# Substitutions in a minibinder against a dienelactone hydrolase domain-containing protein

Target, dienelactone hydrolase domain-containing protein: MVNFAKDIEHSIIIPLAEAELNGILHIPQECRGMVLFAHGSGSSRLSIRNQHVARILNKAKLATLLFDLLTPEEDAIDNFTREFRFDIPFLASRLLDTTYWCSDELGNYHLNFGYFGASTGGGAAIVAAAKAPELIKAVVSRGGRPDLATESLPRLKAPTLLIVGGNDEVVIGMNEEAMAQMNCEKKLEIVPGATHLFEEPGALDIVANLAKLWFMQYLI

Starting minibinder: SKEEKELEKREKQLQKVFDEFKKDVKENFVNKINDEKVKKKIEEYLKQYEKIRKDSKGEDFIEKFSDLMDQIPIFIPYAKKKEEEKQ

Folding the sequences together gives this model.
Amino acid sequence: MVNFAKDIEHSIIIPLAEAELNGILHIPQECRGMVLFAHGSGSSRLSIRNQHVARILNKAKLATLLFDLLTPEEDAIDNFTREFRFDIPFLASRLLDTTYWCSDELGNYHLNFGYFGASTGGGAAIVAAAKAPELIKAVVSRGGRPDLATESLPRLKAPTLLIVGGNDEVVIGMNEEAMAQMNCEKKLEIVPGATHLFEEPGALDIVANLAKLWFMQYLI
Amino acid sequence: SKEEKELEKREKQLQKVFDEFKKDVKENFVNKINDEKVKKKIEEYLKQYEKIRKDSKGEDFIEKFSDLMDQIPIFIPYAKKKEEEKQ
């Protein structure tokens, strides 16, 4: 078990069996919950949008880990082939392995774990959470692709919040269809006026606040 | 910084990938789609990519560009399914 200085960001290397992944870890004082971020396709631990959400969660006394689902070598391949970004079982295994690493390394913090998934990362978060129902206590998906979780949808037990932009019509439909297959506590939140990127003024703050309230309810 | 050089390299790679993707989408997908609503939506996404390319840099570019670049593969299978349902 490793002690990390609280209330600062740590650049870390996550040593998994078949890969070393870059991460950004932040542990607030007196936290009881931790949110791991599954970034969207082409993205990384450096996502400005995920870092914005993470900072709001940190102020609410939730620990956060942003990390790369892909190694730099895999990311370089993926930019041309797109083979990894839609391999949801693979991405979910990376997320889950990282979660077990956090559980072991941060065991003395007694953290309840949740997932925040963006876009394709939302699908990966659902698959991973369905495979570890005793470990993952909540899921939030932002502009996500829960439809990519396929057979994991009816198996998911973690309370799941789906957040979609009101002007993102196709993605709304995909989230509604996926939600109909889920048996857990579930909610669809529509952010009025927001498009797929949530770049409209205040839209990402709405996303972050919704995610914060969901995680506070189930992880604290 | 290393992170700034990492982002710059990724940005340049994605711009090259986008130029190839844009050509492929126009020649192999838009011309094969019979649904005008789907065609219009794809053209709107291509305009958004051009705006992001013009107006953003670094991680902002990478995230915006990557999220939107994946939208077109969503629409093409969806459009084919909708056309098959109309038959």

All structures and binding outcomes here are computed predictions, not measurements.

## 1. E6D + L68M

The complex formed with E6D + L68M is likely about as tight as with the template, the best design so far, which at this point is the starting binder. In helix 1, the shorter D6 loses the salt bridge to target R45. In helix 3, M68 keeps leucine's packing against target L197 and adds H196. Loss and gain may cancel, and neither substitution is kept.

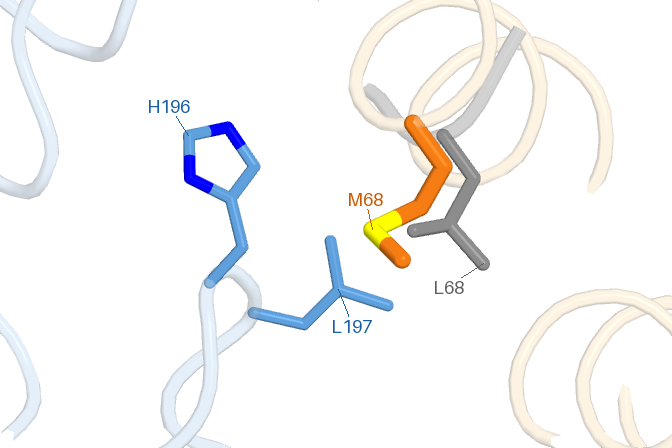
L68M beside target H196 and L197, with the old side chain gray, the new one orange and target residues blue. The close-ups each come from a single predicted structure, whose polar contacts are dashed; the text follows the consensus of the predictions, so the two can differ.

## 2. Q13M

With Q13M, predicted binding goes down. Q13 in helix 1 hydrogen-bonds to target N79 and the A76 backbone, and rests against F80. Methionine lacks that amide, but the mutant cannot be placed reliably, so the cause is uncertain. It is dropped.

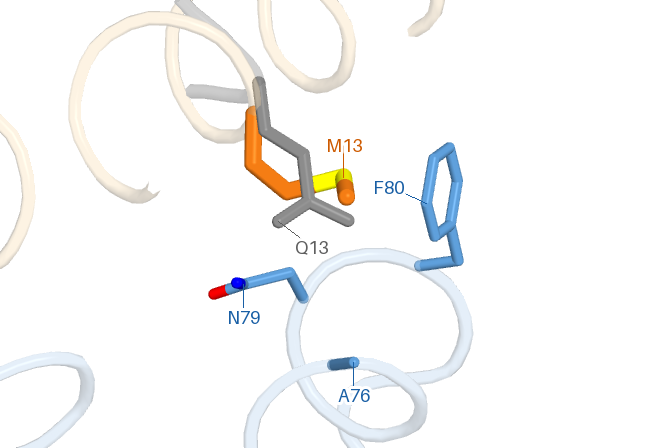
Q13M with target A76, N79 and F80.

## 3. Q13T + Q71L

Once Q13T + Q71L is introduced, the modelled interaction strengthens. T13 holds none of glutamine's contacts, so those hydrogen bonds appear dispensable. In helix 3, L71 trades a hydrogen bond to target H196 for nonpolar packing against H196 and V171, while binder I52 meets target L197. Better packing is a plausible cause, though neither substitution is tested alone. This mutant becomes the template.

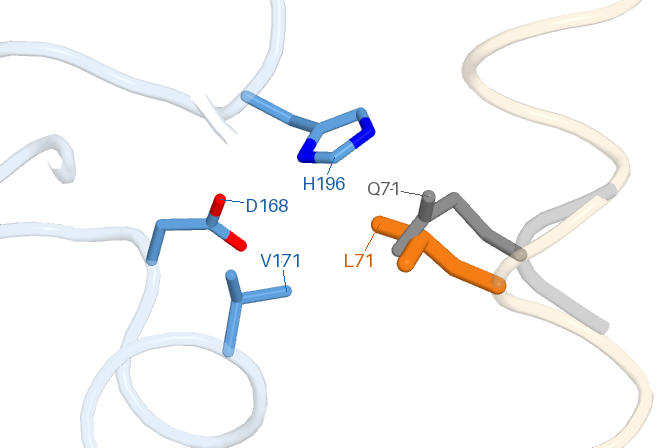
Q71L with target D168, V171 and H196.

## 4. D67A + D70E

The binder bearing D67A + D70E is predicted to underperform the template. Alanine gives up D67's salt bridges to target R49 and R142 and hydrogen bonds to S119 and H196. The longer E70 bonds to target S119 in place of its contacts with S41, R82 and F86. Disturbing both helix 3 acids in this setting may be the cost, and the pair is set aside.

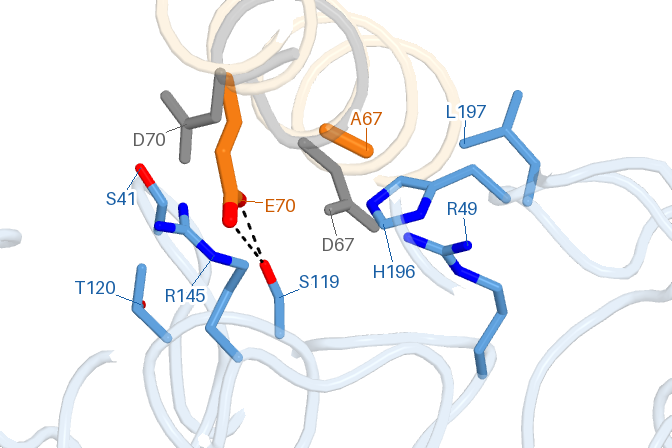
D67A and D70E with target residues including S41, R49, S119 and H196.

## 5. L68T

Under L68T, interaction with the target is expected to be disfavoured. L68 lies against target H196, whereas the shorter, more polar threonine only grazes L197. Binder Q48 also parts from target T195. Since methionine was tolerated in the first mutant, this position probably needs nonpolar reach. Leucine stays.

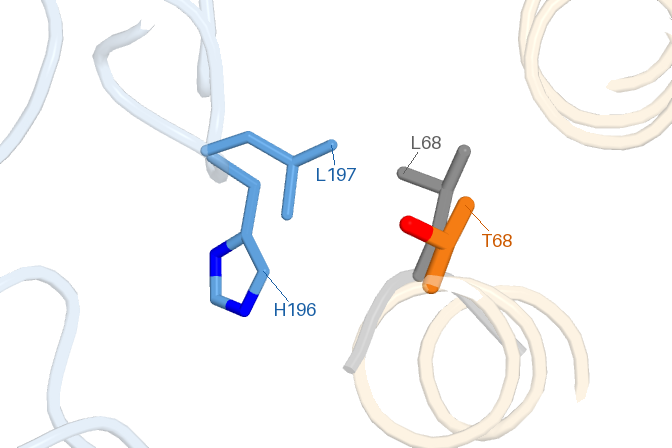
L68T with target H196 and L197.

## 6. F18Y

The complex with F18Y is likely no different in strength from the template's. Neither ring at this helix 1 position makes lasting contact with the target, so the added hydroxyl has no evident partner there. F18 stays.

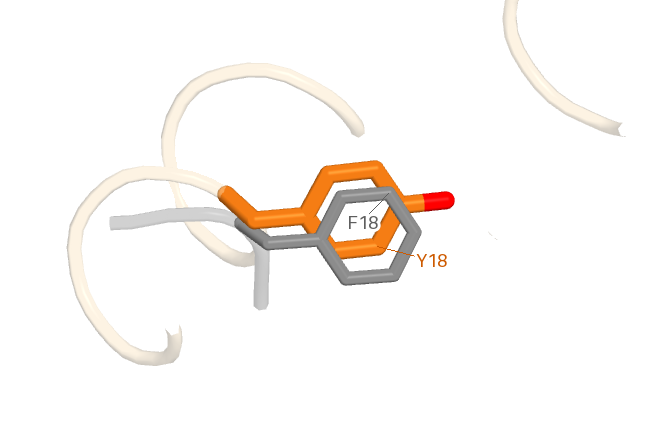
F18Y, with no target residue near enough to draw.

## 7. E59S + D67K + D70R + I74R

Predicted binding drops sharply with E59S + D67K + D70R + I74R, and no dependable pose emerges. Positive charges replace the acids paired with target R49, R142 and R82, and the isoleucine covering V170 and M174. Serine replaces the glutamate lying on target L46. Repulsion from the arginines is plausible, but no single substitution can be blamed. None is kept.

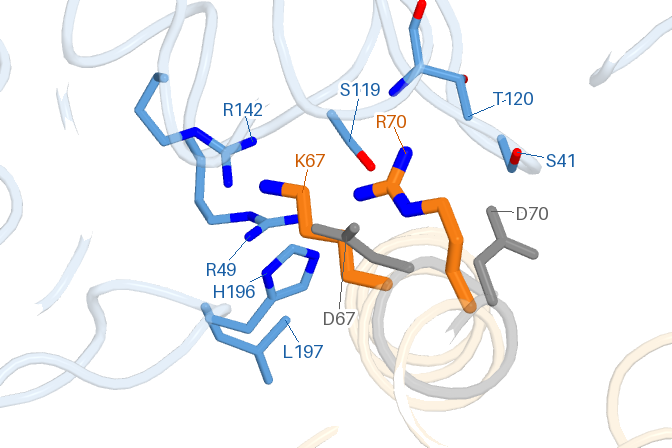
D67K and D70R laid onto the template's pose, with target residues including S41, R49, R142 and H196.

## 8. R10K + Q48E + E59P + E63K

Once R10K + Q48E + E59P + E63K is introduced, the modelled interaction weakens greatly, leaving the pose uncertain. E63K reverses a charge paired with target R49, and proline may distort helix 3 beside target L46. K10 preserves the charge facing target D75, while E48 adds an acid by T195. The first two effects seem likelier culprits, and the template stands.

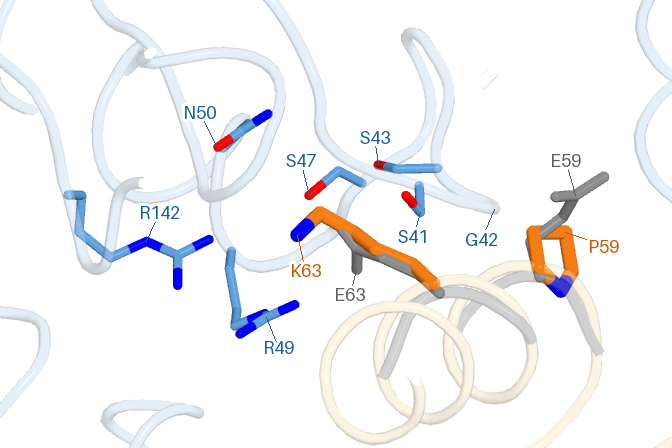
E63K and E59P laid onto the template's pose, with target residues including S43, S47 and R49.

## 9. Q48E + E63I + D70G + I74F

The binder bearing Q48E + E63I + D70G + I74F is predicted to fall far short of the template, with no reliable placement. Isoleucine cannot reproduce E63's bonds to target S43, S47 and R49, and glycine removes the acid serving S41 and R82. F74 also adds bulk by target V170 and M174. Losing two polar anchors may explain the result, and the mutant is discarded.

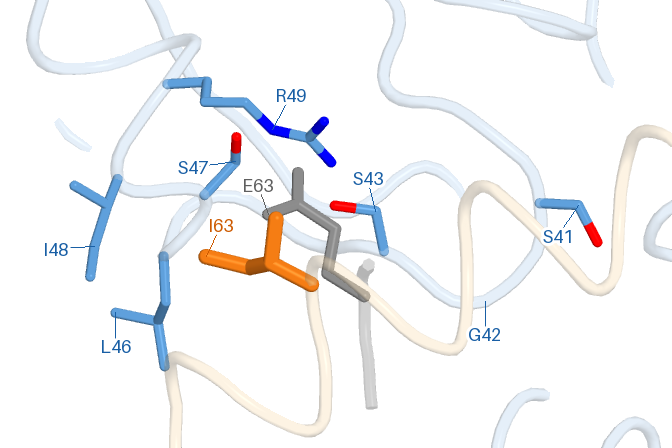
E63I with target residues including S43, S47 and R49.

## 10. R10K + I62F + L71M + F75Y

Under R10K + I62F + L71M + F75Y, binding is expected to be disfavoured. K10 keeps the salt bridge to target D75 but loses a hydrogen bond to N79. F62 sits more loosely on target G42 than isoleucine, M71 preserves leucine's contacts, and Y75 packs better on V170. Binder D67 also loses bonds to target R142 and H196. These mixed changes single out no cause, and none is carried forward.

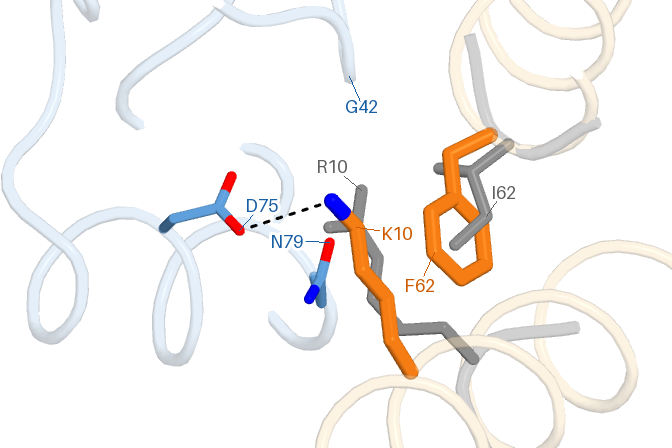
R10K and I62F with target G42, D75 and N79.

## 11. E6Y + I52V + D70E + K81R

The complex with E6Y + I52V + D70E + K81R is likely tighter than the template's. Y6 rests on target A76, where glutamate had no steady partner. Near the end of helix 3, R81 and binder K82 both gain salt bridges to target E177. V52 recedes from target L197, and E70 keeps F86 but loses S41 and R82. The new contacts at both ends plausibly outweigh these losses, and all four substitutions enter the template.

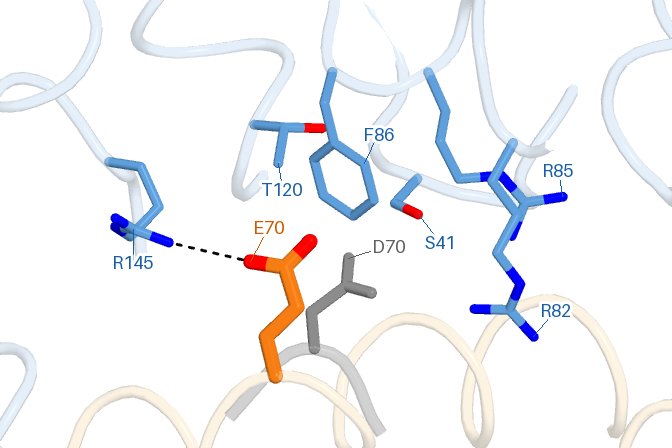
D70E with target residues including S41, R82, R85 and F86.

## 12. R10K

With R10K alone, predicted binding goes up. Lysine retains the salt bridge to target D75 and packing on N79. It gives up hydrogen bonds to G42 and N79, but also avoids arginine's close approach to the like-charged target R85. Binder Y6 now bonds to target N79. Relief of repulsion may explain the gain, which suggests that other substitutions hurt the earlier K10 mutants. K10 is kept.

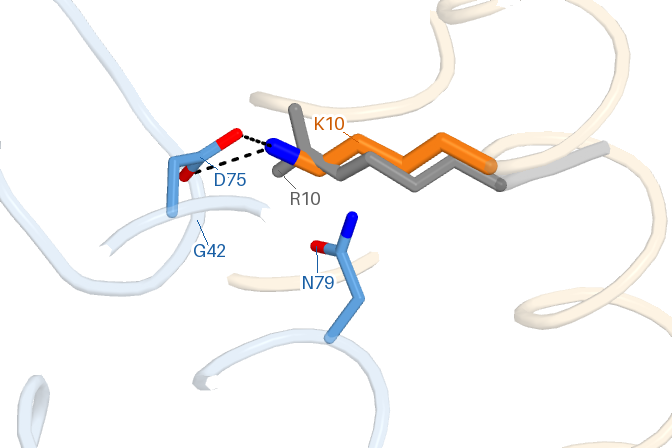
R10K with target G42, D75 and N79.

## 13. E63R + K64Y

Once E63R + K64Y is introduced, the modelled interaction weakens severely and no trustworthy pose remains. Two neighbouring charge pairs are removed: binder E63 with target R49, and binder K64 with target E199. R63 would also face another arginine. Every mutant replacing E63 fares badly, suggesting that this acid matters, though it is never changed alone. The template is unchanged.

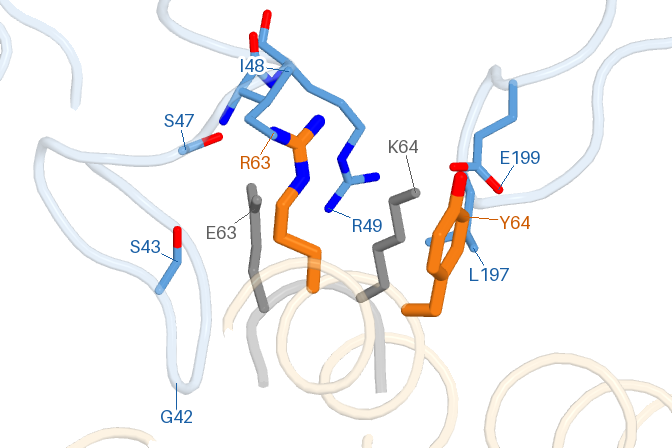
E63R and K64Y laid onto the template's pose, with target residues including S47, R49, L197 and E199.

## 14. K10D + V52I + E59A + Y78L

The binder bearing K10D + V52I + E59A + Y78L is predicted to do much worse than the template, and cannot be positioned with confidence. D10 would confront target D75 with a like charge. A59 cannot hydrogen-bond to target S44 as glutamate does, and L78 removes the ring covering V170, G173 and M174. V52I merely restores the starting residue, so the other three are more suspect. All are dropped.

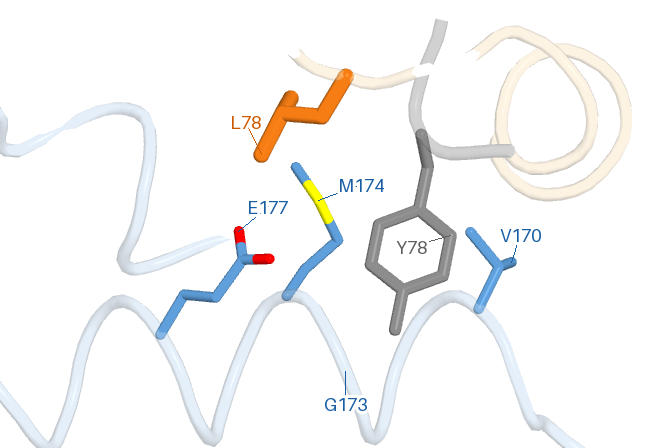
Y78L laid onto the template's pose, with target V170, G173, M174 and E177.

## 15. Y45W + V52M + E59S + D67Y

Under Y45W + V52M + E59S + D67Y, binding is expected to be essentially unaffected. In helix 2, W45 and M52 lose only marginal contacts. S59 bonds to the target backbone at L46 and I48. Y67 abandons the salt bridges to target R49 and R142, but stays against H196 and bonds to D168. An acid thus appears optional at both 59 and 67. The template is retained.

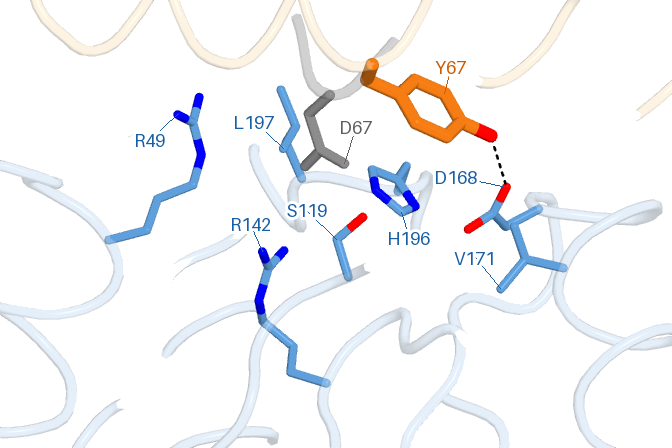
D67Y with target residues including R49, R142, D168 and H196.

## 16. F29V + S66N + D67A + E83Q

The complex with F29V + S66N + D67A + E83Q is likely tighter than the template's. Positions 29 and 83 have no steady target contact before or after. Serine 66 only rested on target G42, whereas N66 also packs on S41 and hydrogen-bonds to R85 and the G42 backbone. A67 again sheds the aspartate's polar network.

D67A and D70E, unfavourable together earlier, now coexist in a better design, so their effect evidently depends on context. N66 may compensate, though it is not tested alone. This mutant becomes the template.

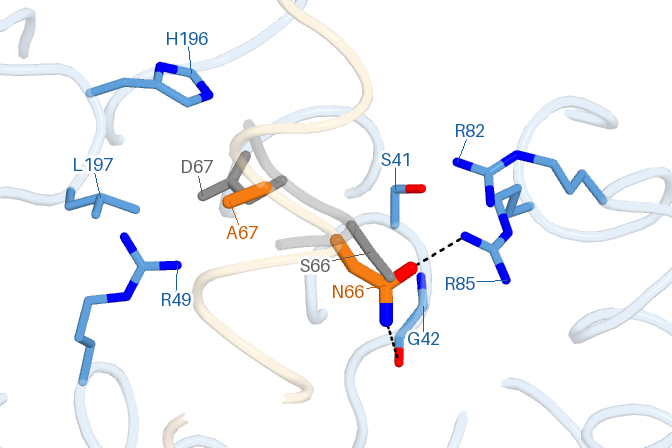
D67A and S66N with target residues including S41, G42, R49 and R85.

## 17. L71Y

With L71Y, predicted binding goes down. Tyrosine keeps leucine's contact with target H196 and adds a hydrogen bond to D168. However, binder L68 leaves target L197, E70 loses its bond to S41, and T13 leaves N79. The larger ring probably unsettles the surrounding fit, so L71 stays.

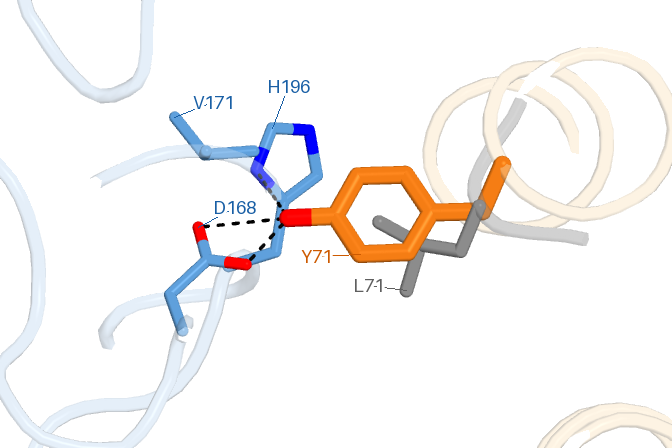
L71Y with target D168, V171 and H196.

## 18. Y6I + V52M

Once Y6I + V52M is introduced, the modelled interaction weakens greatly. Y6 hydrogen-bonds to target D75, N79 and the A76 backbone, while I6 holds no lasting contact. M52 only brushes target L197 and E199, and binder E3, L68 and E70 lose contacts too. Because V52M appeared in a neutral mutant, losing tyrosine is the likelier cause. Neither substitution is kept.

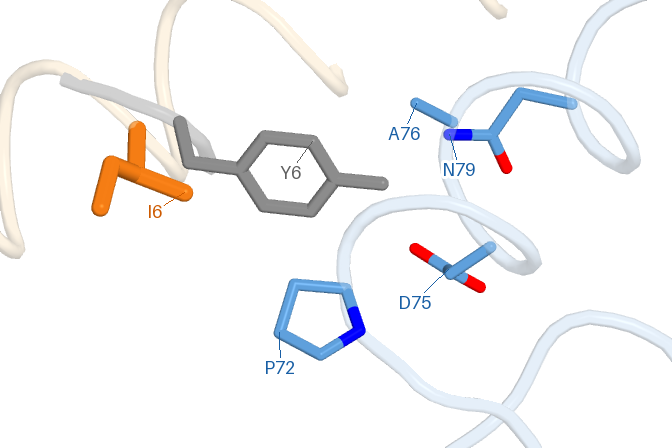
Y6I with target P72, D75, A76 and N79.

## What the target favours

The best design is mutant 16, with a confidently modelled interface and far better predicted binding than the start.

Final sequence: SKEEKYLEKKEKTLQKVFDEFKKDVKENVVNKINDEKVKKKIEEYLKQYEKVRKDSKGEDFIEKFNALMELIPIFIPYAKRKQEEKQ

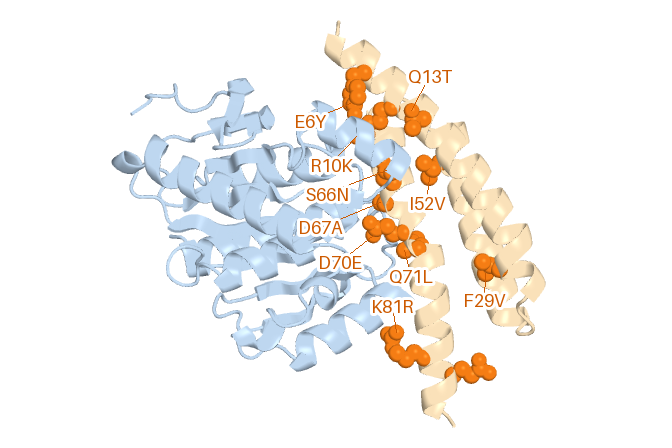
The final complex, with the target pale blue, the binder pale orange and side chains that differ from the start as orange spheres.

The predictions favour an interface carried by binder helices 1 and 3. Helix 1 suits a tyrosine at 6, able to pack and hydrogen-bond along target D75, A76 and N79. At 10, lysine is preferred to arginine for pairing with target D75 near R85.

Along helix 3, the favoured designs match charges: binder E63 to target R49, K64 to E199, and R81 and K82 to E177. Polar N66 and E70 engage the target's S41–G42 loop. Leucines at 68 and 71 cover target L197 and H196, while I74, F75 and Y78 cover the patch from V170 to M174. Positions 59 and 67 tolerate some uncharged residues.

The predictions argue against threonine at 68, tyrosine at 71 and methionine at 13. With less certainty, since these changes came in groups, they also argue against removing Y6 or E63, placing an acid opposite target D75, and crowding positive charges against the target's arginines.